Substitutions in a minibinder against a Halomonas GFA family protein

A tryptophan on a strand of the target, a GFA family protein from Halomonas, marks the site where this 73-residue minibinder is modelled to bind. All structures here are predictions, and every effect on binding is a computed judgement of the interface, with nothing measured.

Target sequence: MPIVFCHCKTCRKAHAAPFAPTAGVLRENFRWIRGEEKLSSFESSQGKLRHFCSVCGTHLVAERPSQPHVILRVATLDEDPGVKPEAHIWSSHDVSWLEYEDVPIYQEWQPNR

Starting binder sequence: QPPPERWFSVFIRTPEGVERVAMAVARTFEEAGRLVIEETKEPAGSEVRVPANASLSGRHEPVPGTRTFRVPQ

This is the structural model for those sequences.
């Protein structure tokens, strides 16, 4: 399943993030085992539904019901999917303030907080 | 006191090489893996991958990989 980073405005707002890692998964290869009754949904643009847990707020999939696949929110996976991201898409909607160069990296909390 | 429920994702690989993703609300990776094995009706010999931390009760260890279960006949 190819992974893309979507920078579109509805992804940014839905996830409170500069982009969403996404992958299309054919419906026959996706299973709800337990908890589907906890989902709520939101139509973020015409014909596109975003499903999230009403208890914890986790976004899980987006879909257009007429399409043969769901669009998995890849950052929710607990395991390595075994594929690398292929592209950034919708860069025309990207935020203007995010640059990673010269930003320090801490494995946990910043020191002196 | 049991751990809080959360969403777990579990990968399944059939003997034919088909990859599937399963989502379950559970309290532990062991529970999520058990639910997948019991409820998905995947073919015998399918591999179910879960994070390795499920095997480390009572120990502090890194979680560097996965545990693989096979669907029984």
């Amino acid at each position: 399943m190819p992974i893309v980073f979507c920078h579109c405005k509805t992804c940014r707002k839905a996830h409170a993030a500069p982009f969403a890692p996404t992958a299309g998964v054919l419906r026959e290869n996706f299973r709800w085992i337990r908890g589907e009754e906890k989902l709520s949904s939101f139509e973020s643009s015409q014909g596109k539904l975003r499903h999230f847990c009403s208890v914890c707020g986790t976004h899980l999939v987006a879909e257009r019901p007429s399409q043969p696949h769901v669009i998995l929110r890849v950052a929710t996976l607990d395991e390595d999917p075994g594929v690398k991201p292929e592209a950034h898409i919708w860069s025309s909607h990207d935020v203007s303030w995010l640059e990673y160069e010269d930003v320090p990296i801490y494995q946990e909390w910043q020191p002196n907080r | 006191q049991p751990p809080p429920e959360r969403w777990f994702s579990v990968f399944i690989r059939t003997p034919e090489g088909v990859e599937r993703v399963a989502m379950a609300v559970a309290r532990t990776f062991e529970e999520a893996g058990r639910l997948v094995i019991e409820e998905t009706k995947e073919p015998a010999g399918s591999e179910v991958r879960v994070p390795a931390n499920a095997s480390l009760s009572g120990r502090h260890e890194p979680v560097p990989g996965t545990r693989t279960f096979r669907v029984p006949q």

Binder strand 2 pairs with the target backbone from N29 to R34, while binder W7 and M23 rest against that tryptophan, target W32, and target L60. Each variant is built on and compared with the working design, the best so far. Substitutions always refer to the binder.

The first variant is R20T+E31L+L35R. On strand 2, R20 lies against target N29 and the like-charged R31; on the helix, E31 forms a salt bridge with target R34 and L35 rests on it. In silico, affinity declines sharply, and no reliable pose emerges. Removing an acid and adding an arginine beside target R34 may turn attraction into repulsion, though the substitutions are not separated.

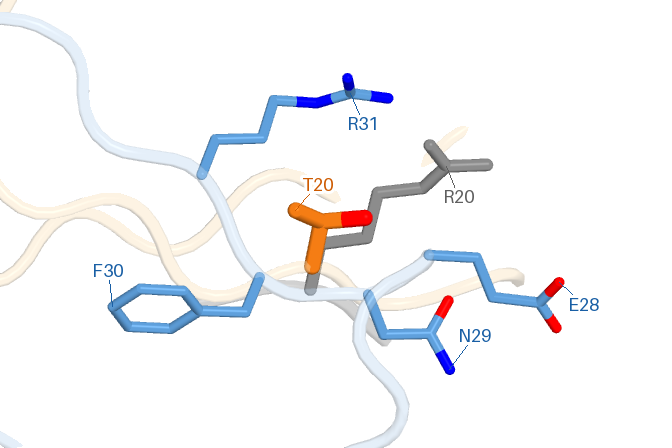
R20T near target E28, N29, F30 and R31, with the old side chain gray, the new one orange and target residues blue. Dashes in these pictures mark polar contacts in a single prediction; the text goes by what most predictions agree on, which may be fewer bonds.

E19S+V25D alters strand 2, where E19 grazes target N29, and V25 pairs with the backbone of target R34 and contacts G35 and K38. The pair is expected to lower affinity greatly. The complex cannot be placed with confidence, perhaps because aspartate suits strands poorly and is costly to bury.

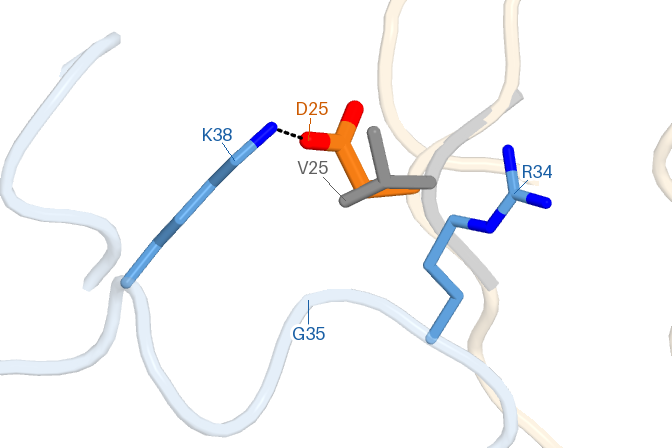
V25D beside target R34, G35 and K38.

F8D replaces a strand 1 residue that only brushes target D78. The predicted call is much weaker binding, again without a dependable pose. So marginal a contact explains little; the phenylalanine may support the binder's fold, or target D78 may repel the new acid.

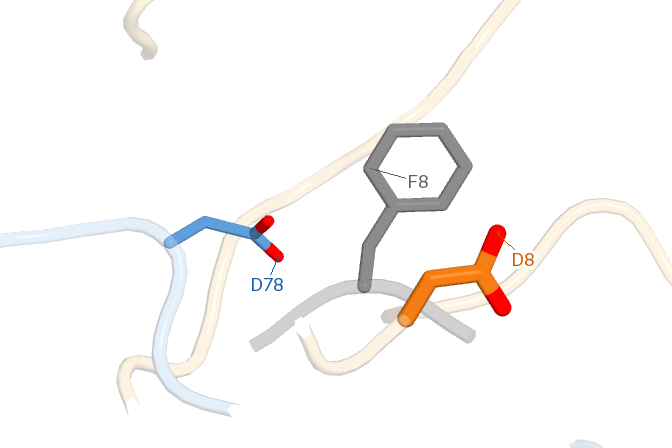
F8D near target D78, with the variant laid onto the earlier design's pose.

In N53S+T66S, N53 on strand 3 has no consistent target contact, and loop residue T66 touches target E79. Binding rises, per the model, and this becomes the working design. S66 keeps that contact and S53 skims target T76 and D78. Binder R20 gains a hydrogen bond to target N29 and binder V21 reaches target V25, while binder R6 and S9 loosen from target L77 and D78. The gain may reflect this resettling more than either serine's own contacts.

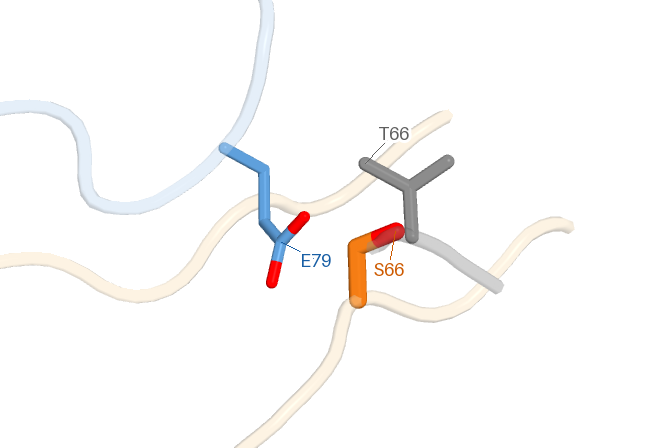
T66S beside target E79, with the old binder laid onto the new pose.

E19P+L35F+A54M changes E19, at the fringe of target N29; L35, against target I33 and R34; and strand 3 residue A54, against target T58. Computed affinity falls below that of the working design. F35 loses target I33, M54 hardly reaches T58, and the salt bridge to target R34 passes from binder E31 to E39. The larger side chains seem to fit less well, and proline may strain the strand.

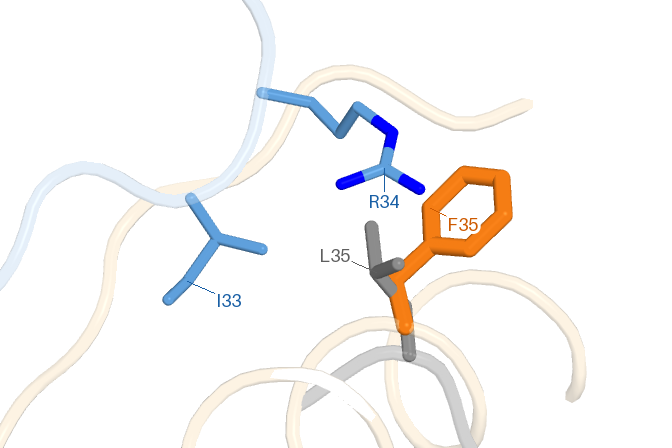
L35F beside target I33 and R34.

E19F+A54R revisits the positions facing target N29 and T58. It is expected to lower affinity. F19 remains peripheral, while R54 contacts target C56 and hydrogen-bonds to T58, so the contacts alone do not account for the decline.

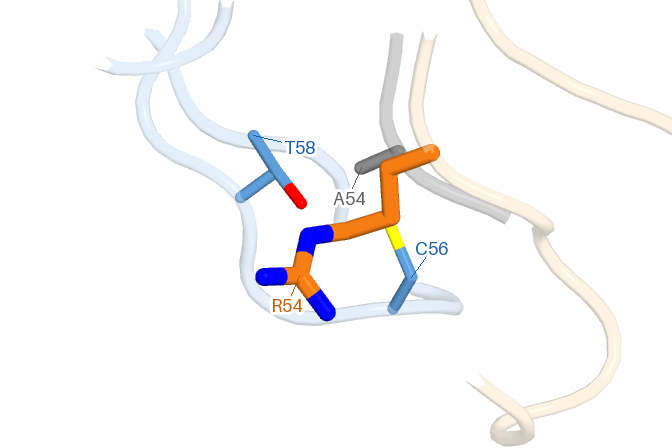
A54R beside target C56 and T58.

In M23L+A24Q+S55F, M23 sits among target F30, W32 and L60, A24 meets target I33, and loop residue S55 grazes target C56. The prediction is reduced binding. L23 adds target L72, Q24 adds R34, and F55 finds little to hold. Binder V25 and L35 lose packing against target R34 and I33, respectively, suggesting that the glutamine may crowd its neighbours.

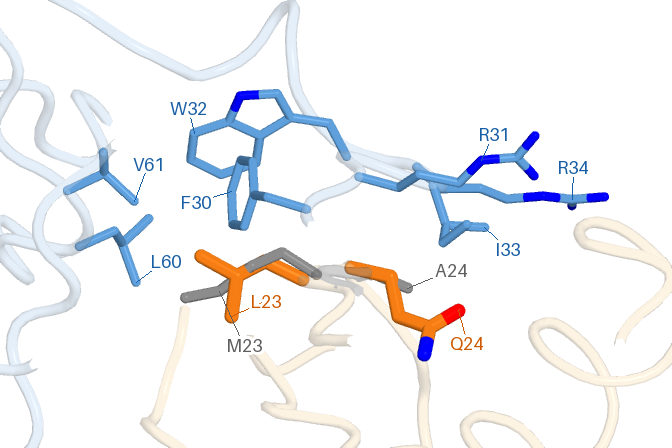
M23L and A24Q amid target F30, R31, W32, I33, R34, L60 and V61.

S9V+E42D+T68V changes S9 on strand 1, now scarcely touching target L77, along with loop residue E42 and strand 4 residue T68, neither in steady contact. Modelled binding rises, and all three are carried forward. V9 nestles against target L72 and L77, and hydrogen bonds form from binder S53 to target T76 and from the binder V63 backbone to target D78. A strand-favoring, nonpolar valine against these leucines is the likeliest cause, though it is not tested alone.

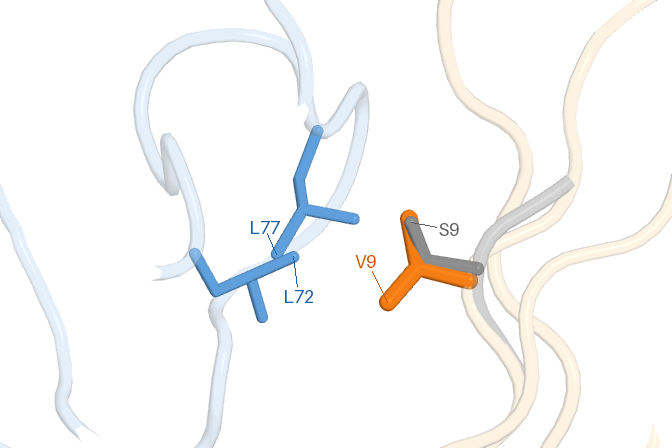
S9V beside target L72 and L77.

F11E+V63A replaces F11, which lies on target M1 and L77 from strand 1, and loop residue V63, with its backbone bond to target D78. In silico, affinity declines. E11 merely brushes target P81, A63 touches D78 without the bond, and binder G65 loses its backbone bond to target E79. An acid probably fits badly on a nonpolar patch bordered by acids.

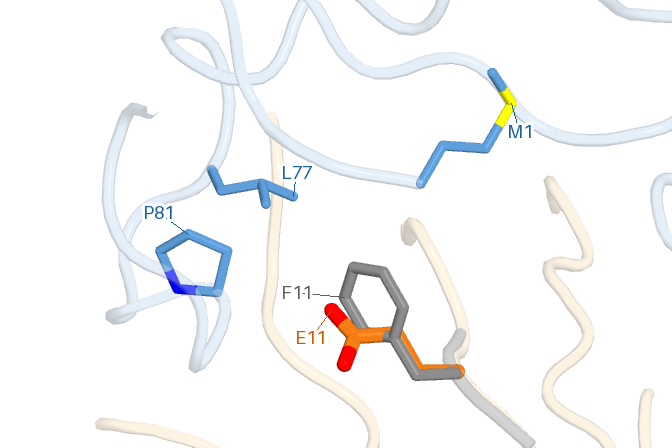
F11E near target M1, L77 and P81.

V9F+L56R+P62W alters V9, against target L72 and L77, and the loop residues L56, against target K38 and V55, and P62, just reaching target D78. It is expected to lower affinity severely. F9 still meets the leucines, but R56 and W62 make no lasting contact, and binder A52 and S53 lose their hydrogen bonds to target D78 and T76. The ring may wedge this region apart, or target K38 may repel the arginine.

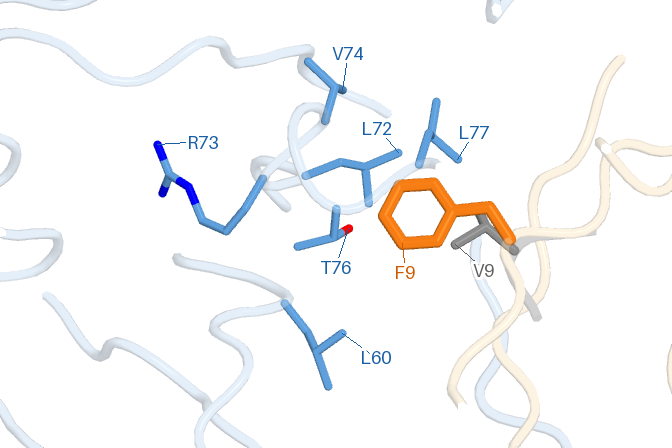
V9F among target L60, L72, R73, V74, T76 and L77.

In E19Y+V36R+A54N, E19 skims target M1 and N29, helix residue V36 skims target I33, and A54 rests on target T58. The predicted call is a large loss of binding. Y19 stays marginal, R36 leans on target I33 and N54 hydrogen-bonds to T58, but binder R20 loses its bonds to target E28 and N29, and binder V9 leaves target L72. The new contacts apparently come at the expense of the wider fit.

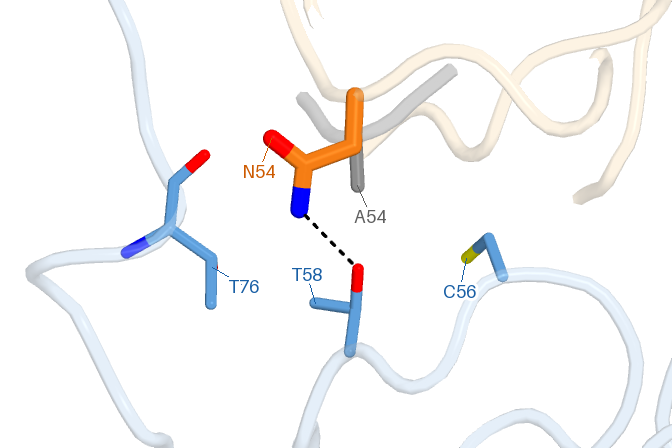
A54N beside target C56, T58 and T76.

P51F changes a strand 3 proline that lightly touches target L77 and E79. Binding rises, per the model, and F51 joins the working design. Its ring lies on target E79 and P81, and binder F11 gains target L72. Aromatic rings stack well on proline, which plausibly explains the gain from this lone substitution.

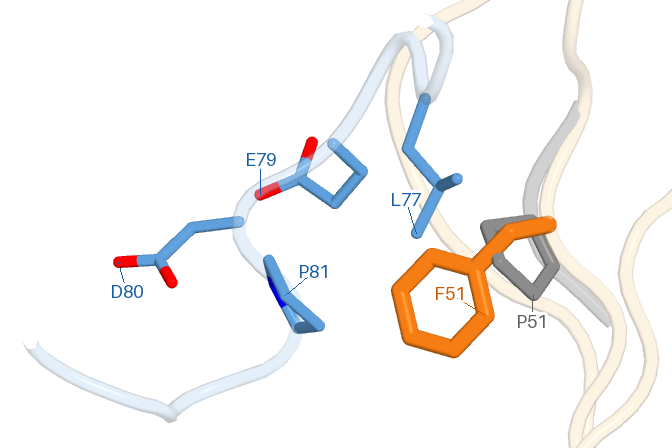
P51F beside target L77, E79, D80 and P81.

R6K replaces a strand 1 arginine that is again salt-bridged to target D78. Computed affinity is on par with the working design, which is retained. K6 makes only glancing contact, so the bridge appears dispensable, at least while the positive charge remains.

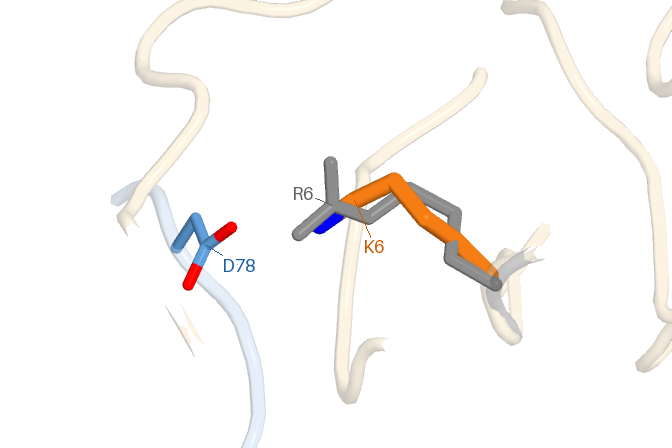
R6K beside target D78.

V9L enlarges the residue facing target L72 and L77. It is expected to leave affinity intact and is not adopted. L9 contacts the same leucines while binder F11 loses them, suggesting that the extra bulk only redistributes the packing.

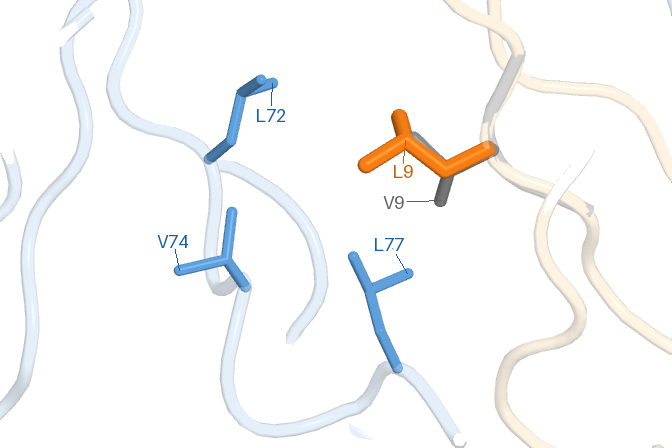
V9L beside target L72, V74 and L77.

A54G+S55D+V63I changes A54, on target T58; S55, at the edge of target C56; and V63, bonded to target D78. The prediction is essentially unchanged binding, so the working design stands. G54 and D55 touch the target only lightly, and I63 keeps the backbone bond, probably because isoleucine is branched like valine.

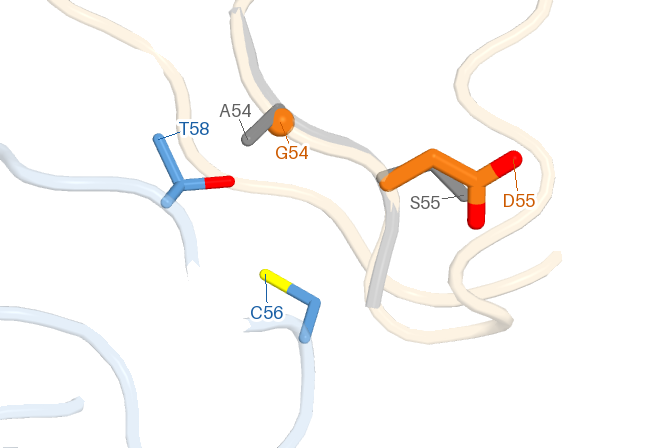
A54G and S55D near target C56 and T58.

V18T swaps a strand 2 residue that grazes target N29. Modelled binding holds steady, and V18 is kept. T18 is just as peripheral, so a polar group of similar shape seems to matter little here.

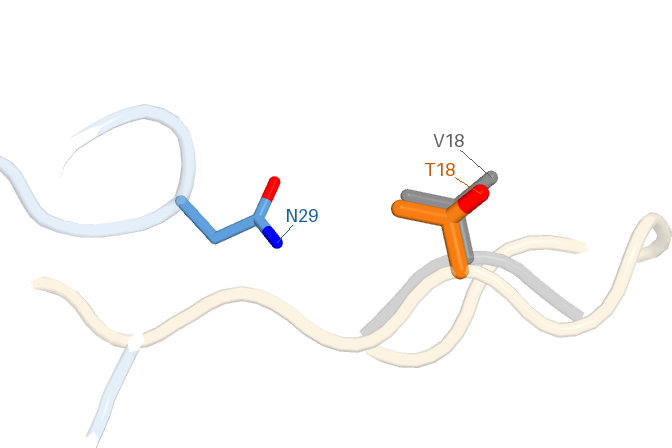
V18T near target N29.

The best design overall carries S9V+E42D+P51F+N53S+T66S+T68V. It has a confidently modelled interface and is predicted to bind far better than the starting binder.

Final binder sequence: QPPPERWFVVFIRTPEGVERVAMAVARTFEEAGRLVIEETKDPAGSEVRVFASASLSGRHEPVPGSRVFRVPQ

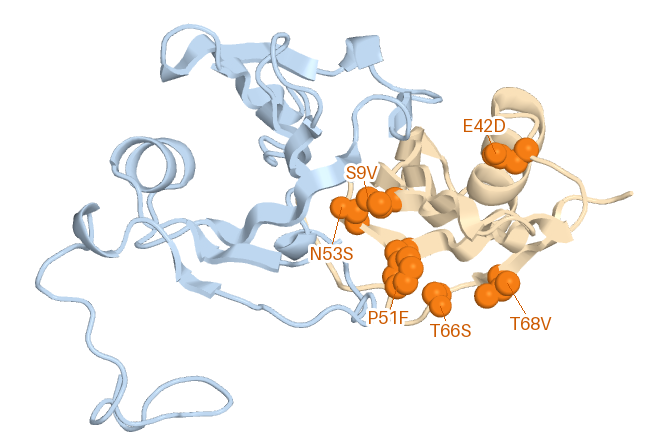
The final complex, with the target pale blue, the binder pale orange and side chains that differ from the start as orange spheres.

Against this target, the predictions favor a binder whose residues 21 to 25 pair with the backbone of target N29 to R34, with W7 and M23 covering target W32 and L60. They favor valine or leucine at binder position 9 and phenylalanine at 11 against target L72 and L77, and an aromatic ring at 51 over target P81; only the choices at 51 and between valine and leucine are tested singly. The best design also sets binder E31 and L35 against target R34, L56 against target K38 and V55, S53 against target T76, and the backbone of A52, V63 and G65 along target D78 and E79. Binder positions 6 and 18 tolerate conservative changes.

The predictions disfavor aspartate at binder position 8. On the weaker evidence of combined substitutions, they also disfavor acids at 11 and 25, arginine facing target R34 or K38, phenylalanine at 9, and anything larger than alanine at 54, even when it adds a hydrogen bond.